Scientist: The target is an HNH domain-containing protein from Sporosarcina globispora.

Target sequence: MQIKAVLYWDLRGDTMKLCSDCKLEKSVDDFYSQEKYSKRKGKYIYYQPYCKNCATLRVLKWEDNNRERKNARMKKWSSKPENIPTLRRNQKNYRMRGKQLEWQRNNKDKLREYNKKREEKIHKITDQEWNACKNYFNNECAYCGMTYTEHKNQHNQDLHREHVEPEGKDDLSNCIPSCKNCNSSKGTKLINEWYNISNKKFSVERLTAINKWLNEDYKKYMENNACFLI

Starting binder: SAEELKEALDLLSSAVQAGDEELSKRTMGSIQDSGMDKEEAQDFKAMFLSDDMRVFRETPEGKELLEWFGEEFPEIYEEIIKEL

Computed backbone of the complex, before any changes:
Amino acid sequence: MQIKAVLYWDLRGDTMKLCSDCKLEKSVDDFYSQEKYSKRKGKYIYYQPYCKNCATLRVLKWEDNNRERKNARMKKWSSKPENIPTLRRNQKNYRMRGKQLEWQRNNKDKLREYNKKREEKIHKITDQEWNACKNYFNNECAYCGMTYTEHKNQHNQDLHREHVEPEGKDDLSNCIPSCKNCNSSKGTKLINEWYNISNKKFSVERLTAINKWLNEDYKKYMENNACFLI
Amino acid sequence: SAEELKEALDLLSSAVQAGDEELSKRTMGSIQDSGMDKEEAQDFKAMFLSDDMRVFRETPEGKELLEWFGEEFPEIYEEIIKEL
């Protein structure tokens, strides 16, 4: 029962702000702010249009875009004949890729089935829904709290879209963010078999947040895909 | 783009004022790694000199960003210094 939430709202009635990215209404404390100056207003407090979690996501997206441009320049560079000696320094990578391609040619039926399963998972959770899911868990692994930044630095990967129930749905109702290690360690186990007081990463607070998301809060973001409030 | 540069500078100023060292460092690095062209460098000059950035200019991070900019675009940097 959230009677305190109603009273809290009244006490903080003019301190809420809508995040432009995730579309959640949040306390102004969840937004970065700065002092700005204008000749008309003098000093004033400017709040970022997006929450702190979405601010982090924007920076990481900018870093990915910068990396993609650098990789594109390297790909163009490496396709020029005058650069062939440098390409031979990556001979190990080419050899490993060639063996993967040979396997793919010899296992087309297995690859087709694998790609179909992966495509079905990707198609059932939109990028907007996935970003909202990550934001709900503060861009951290829902199980251990490893931040997206730490995970990206260590593994060069986004947090994983964890299927909490292995045989469950492939939509947002069964999805939380997980680091590579927790995702691998849990595998196909049920959450109650793996995430309990015997687990070194266990937190009652995190389990409570996971249960609240899976039972109720995910519905808010699945319903917000038809039109933005413009 | 100029819009992305403005967003990045505004966020950097906010992260610096909040004392968020990791976000500040990453945001500054993203600006530095963006491959700014000369047209965007003129946009940087206008934005950096604006009243909105008055507080940021006096921070160590603001000074560090300006020093980086001066190495990349020395002629535009000199124009900024004249107006400061």

Every structure and every effect on binding discussed here comes from computation rather than experiment.

What happens on changing the binder's glutamate 7 to aspartate and serine 30 to valine?

Colleague: The modelled interface improves, and this variant becomes the template. The shorter Asp7 keeps the salt bridge to target Arg58 and the contact with Trp62, and adds a hydrogen bond to Tyr50. Val30 trades hydrogen bonding to target Asn66 for packing against Trp62 and Glu63, while binder Asp33 gains a salt bridge to target Arg73. Either replacement could be responsible.

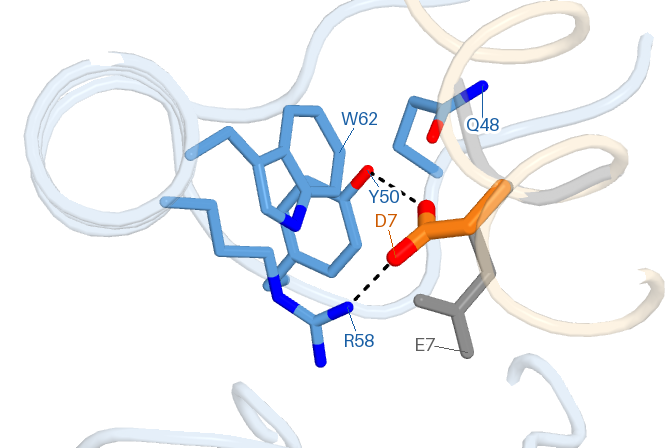
Glutamate 7 to aspartate, with the old binder overlaid on the new pose, the old side chain gray, the new one orange, and target Tyr50, Arg58 and Trp62 blue. Here and below, any dashes link polar atoms that lie close in one sampled model; the text goes by what most predictions agree on, which may be fewer bonds.

Scientist: On that template, what about alanine 8 to glutamine, aspartate 10 to asparagine and aspartate 52 to glutamate?

Colleague: Predicted affinity is higher, so all three join the template. Gln8 rests against target Trp62 as alanine did, and binder Glu4 now hydrogen-bonds to that tryptophan. Asn10 exchanges a salt bridge with target Lys36 for a hydrogen bond. Glu52 still pairs with that lysine and adds a backbone-to-backbone hydrogen bond with target Tyr37. Their contributions can't be separated.

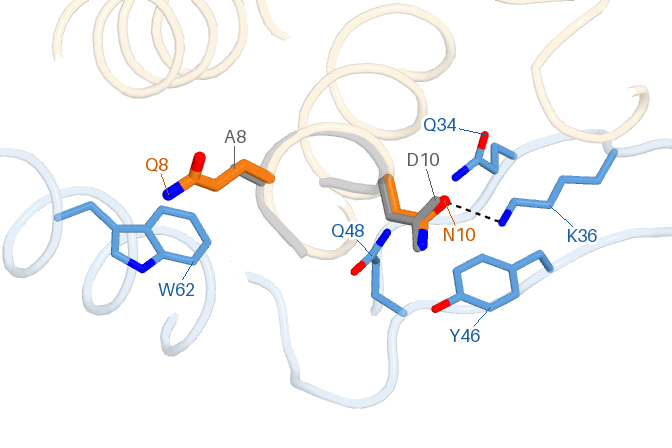
Aspartate 10 to asparagine and alanine 8 to glutamine, with target Gln34, Lys36, Gln48 and Trp62.

Scientist: How do serine 13 to leucine, threonine 27 to leucine and serine 34 to tyrosine fare?

Colleague: They are strongly disfavored by the calculation. Leu27 makes fuller contact with target Val59, and Tyr34 keeps the backbone hydrogen bond to target Arg69. But Leu13 merely touches target Gln34, where serine hydrogen-bonded, and binder Asp7 loses target Tyr50. The added hydrophobic contact may not repay those polar losses.

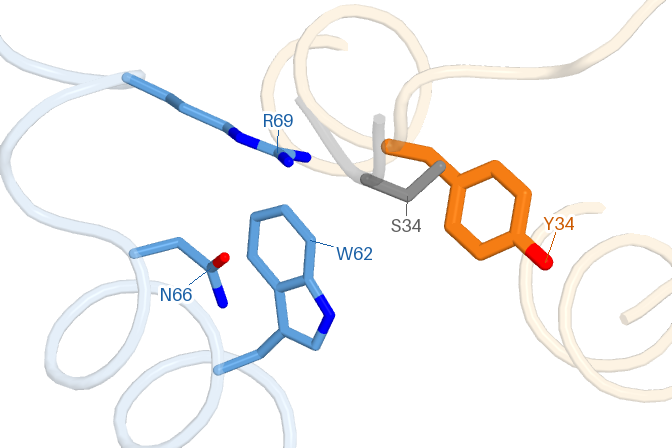
Serine 34 to tyrosine, with target Trp62, Asn66 and Arg69.

Scientist: And leucine 11 to glutamate, serine 34 to alanine and glutamate 52 to aspartate?

Colleague: Predicted affinity is much lower. Leu11, in the first helix, nestles among target Gln48, Tyr50, Ala55 and Trp62. Glutamate hydrogen-bonds to Tyr50, but burying a charge there is probably costly. Ala34 and Asp52 also lose the backbone hydrogen bonds to target Arg69 and Tyr37, respectively.

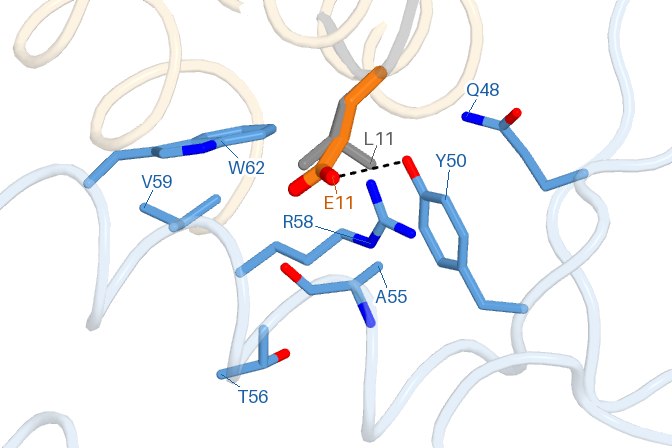
Leucine 11 to glutamate among target Gln48, Tyr50, Ala55 and Trp62, with the old binder overlaid on the new pose.

Scientist: What of glutamine 8 to tryptophan, valine 30 to tyrosine and glutamine 32 to tryptophan?

Colleague: By the model, that variant is far less likely to bind. It has no reliable placement on the target, so its contacts are unknown. Binder Gln8 and Val30 both lie against target Trp62 in the template, and larger rings might crowd that area.

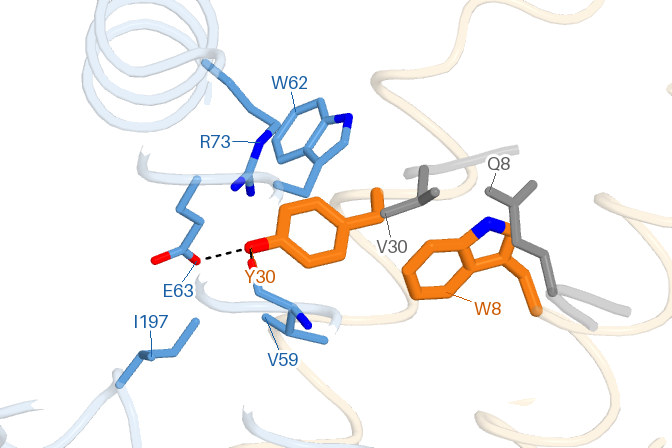
Valine 30 to tyrosine and glutamine 8 to tryptophan, with target Val59, Trp62, Glu63 and Arg73.

Scientist: Suppose the replacements are aspartate 7 to serine and aspartate 20 to methionine?

Colleague: They are predicted to weaken binding greatly, and the binder's position becomes uncertain. Serine cannot reproduce Asp7's salt bridge to target Arg58, and methionine is a poor substitute for the loop residue Asp20 in hydrogen bonding to target Tyr32. Either loss could matter.

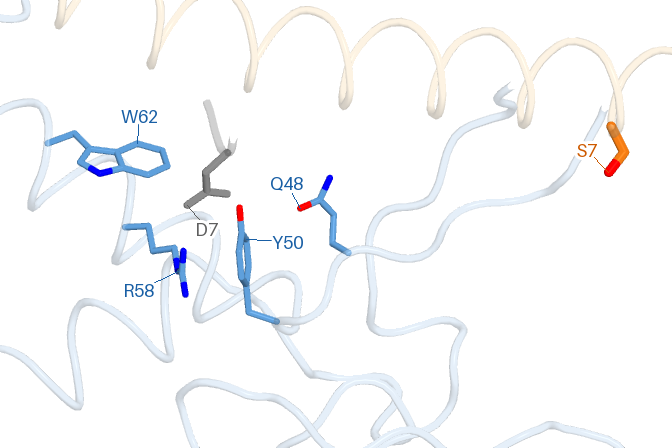
Aspartate 7 to serine near target Tyr50, Arg58 and Trp62, with the variant overlaid on the template's pose.

Scientist: What comes of glutamine 32 to methionine, serine 34 to alanine and glutamate 52 to aspartate?

Colleague: The modelled interface deteriorates sharply. Met32, like glutamine, only grazes target Arg73. Ala34 touches target Trp62 instead of bonding to Arg69, and Asp52 keeps target Lys36 but loses the backbone bond to Tyr37. Binder Glu4 and Asp7 also lose hydrogen bonds, suggesting a shift that reaches the first helix.

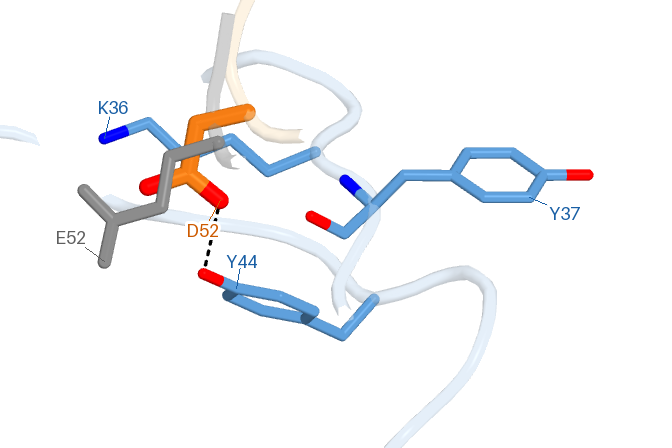
Glutamate 52 to aspartate, with target Lys36, Tyr37 and Tyr44.

Scientist: How about glutamine 32 to threonine and glycine 35 to serine?

Colleague: Predicted affinity is essentially unchanged, and the template stays. Thr32 has no lasting contact with the target, while Ser35 only brushes target Arg69 and Arg73. The original residues hardly engaged the target either, which may explain the tolerance.

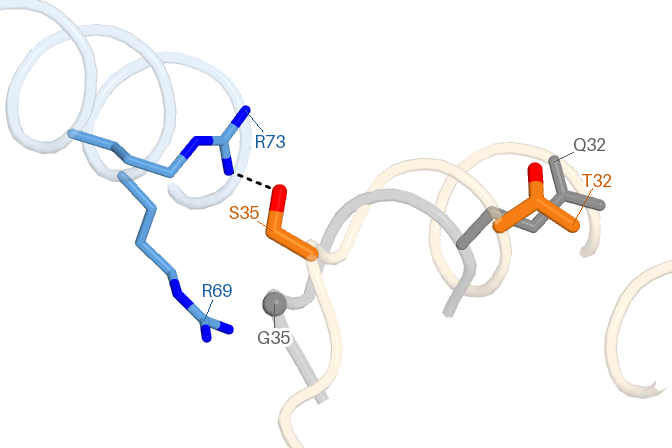
Glycine 35 to serine and glutamine 32 to threonine, with target Arg69 and Arg73.

Scientist: And glycine 29 to proline with valine 55 to isoleucine?

Colleague: The calculation heavily disfavors them. Pro29 gains contact with target Arg73, and Ile55 meets target Glu35 instead of Tyr37, while binder Glu4 and Asp7 come away from target Trp62. Proline lacks the backbone amide hydrogen that helices use, so it may distort the second helix.

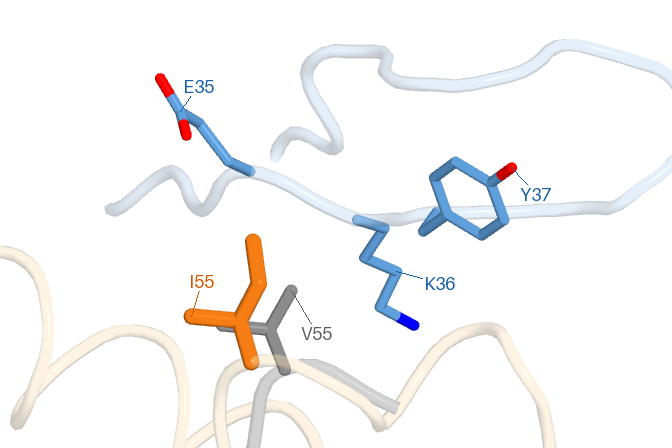
Valine 55 to isoleucine, with target Glu35, Lys36 and Tyr37.

Scientist: What do glutamine 8 to tryptophan, arginine 26 to asparagine and arginine 54 to methionine do?

Colleague: They lower predicted affinity substantially. Trp8 spreads across target Arg58, Val59 and Trp62, and Met54 keeps the contact with target Tyr37. However, Asn26 gives up the salt bridge to target Glu63, and binder Glu4 loses target Trp62. The wider packing apparently doesn't compensate.

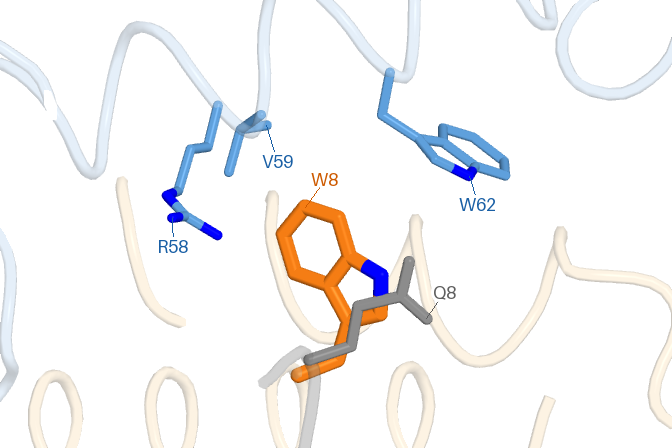
Glutamine 8 to tryptophan, with target Arg58, Val59 and Trp62.

Scientist: What about glycine 35 to arginine with glutamate 52 to aspartate?

Colleague: The modelled interface is about as good as before, so the template stands. Arg35 lies against target Arg69 despite their like charges. Asp52 again keeps the salt bridge to target Lys36 without the backbone bond to Tyr37. Unless Arg35 compensates, that bond seems dispensable, which points to the other replacements, including the shared Ala34, in the earlier variants that restored Asp52.

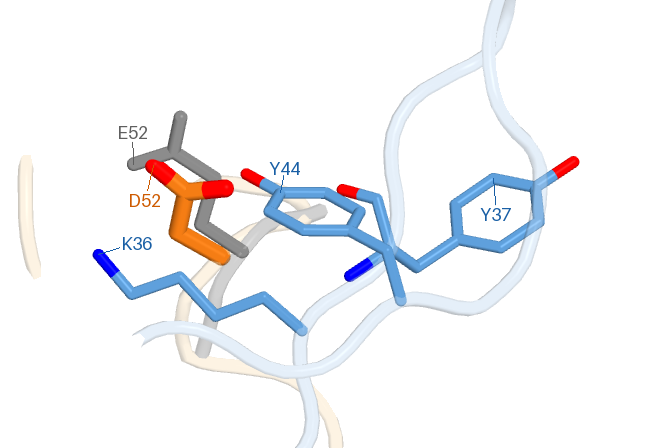
Glutamate 52 to aspartate beside target Lys36, Tyr37 and Tyr44.

Scientist: How does leucine 11 to methionine fare with arginine 26 to tryptophan?

Colleague: Binding is predicted to be far weaker, with no trustworthy arrangement of the complex. Tryptophan cannot form Arg26's salt bridge to target Glu63, and flexible methionine may fit between target Tyr50 and Trp62 less well than leucine. Both explanations are inferred from the template.

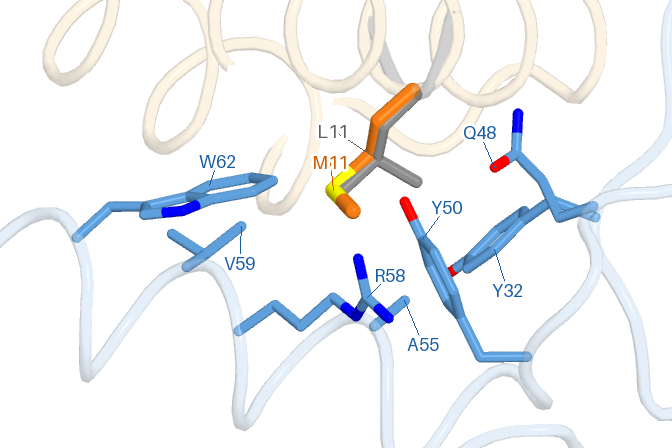
Leucine 11 to methionine among target Gln48, Tyr50, Ala55 and Trp62, with the variant overlaid on the template's pose.

Scientist: And aspartate 7 to glutamate, serine 14 to glycine and arginine 26 to histidine?

Colleague: That combination is strongly disfavored by the calculation. Glu7 still bonds to target Tyr50 and Arg58 but no longer packs against the aromatic rings. Gly14 keeps only a backbone hydrogen bond to target Gln34, losing Tyr32 and Gln48, and may loosen the helix. His26 offers target Glu63 a hydrogen bond in place of a salt bridge.

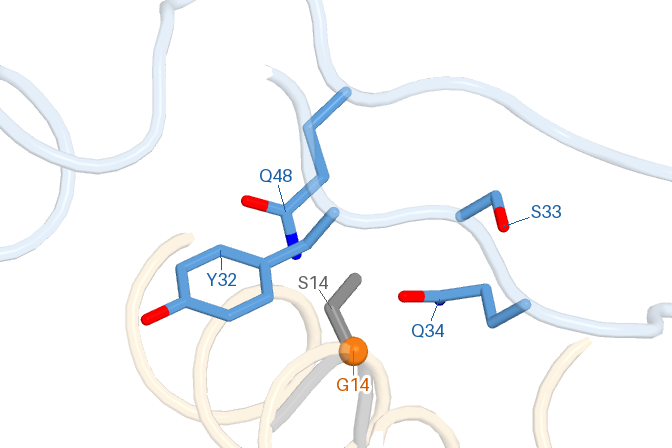
Serine 14 to glycine near target Tyr32, Gln34 and Gln48, with the old binder overlaid on the new pose.

Scientist: What follows from serine 34 to aspartate, aspartate 51 to tyrosine and valine 55 to arginine?

Colleague: The modelled interface deteriorates markedly. Asp34 and Arg55 form salt bridges with target Arg69 and Glu35, respectively, and Tyr51 stays against target Tyr37, so these contacts don't explain the decline. It may reflect Arg55 approaching the positive target Lys43, or binder Asn10 losing its bonds to target Gln34 and Lys36.

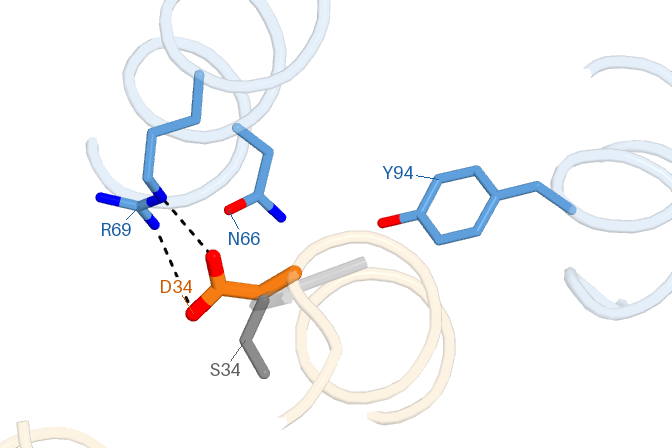
Serine 34 to aspartate near target Asn66, Arg69 and Tyr94, with the old binder overlaid on the new pose.

Scientist: How about asparagine 10 to glutamine and arginine 26 to histidine?

Colleague: The model finds this variant much less likely to bind and cannot place it with confidence. The longer glutamine might upset the fit of Asn10 among target Gln34, Lys36 and Gln48. Histidine, being mostly neutral, is also a poor charge partner for target Glu63.

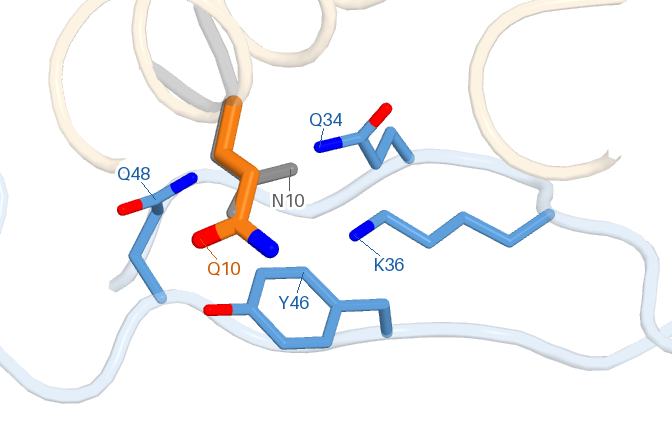
Asparagine 10 to glutamine near target Gln34, Lys36 and Gln48, with the variant overlaid on the template's pose.

Scientist: Which design comes out best overall?

Colleague: The template carrying Asp7, Gln8, Asn10, Val30 and Glu52. Its predicted affinity is far higher than the starting binder's, and its interface is modelled with confidence.

Its sequence: SAEELKDQLNLLSSAVQAGDEELSKRTMGVIQDSGMDKEEAQDFKAMFLSDEMRVFRETPEGKELLEWFGEEFPEIYEEIIKEL

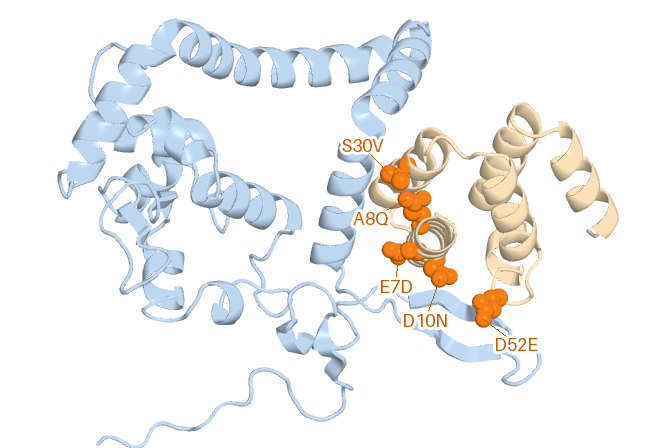
The whole final complex, with the target pale blue, the binder pale orange and side chains that differ from the start as orange spheres.

Scientist: So what does this target want from a binder?

Colleague: The predictions favor a first helix with a short acid at 7 for target Arg58 and Tyr50, and leucine at 11 against target Ala55 and Trp62. Small polar side chains at 10, 13 and 14 supply hydrogen bonds around target Gln34, Lys36 and Gln48.

In the second helix, they favor arginine at 26 opposite target Glu63, compact valine at 30 against target Trp62, and Asp33 and Ser34 beside target Arg73 and Arg69. In the loops, Asp20 suits target Tyr32, and either acid at 52 appears to suit target Lys36. Binder positions 32 and 35 seem more tolerant.

The predictions argue against a charge at 11, glycine at 14, proline at 29, and giving up Arg26 or Ser34, though these replacements all came alongside others. Above all, they disfavor new contacts gained at the expense of the first helix's hydrogen bonds and packing.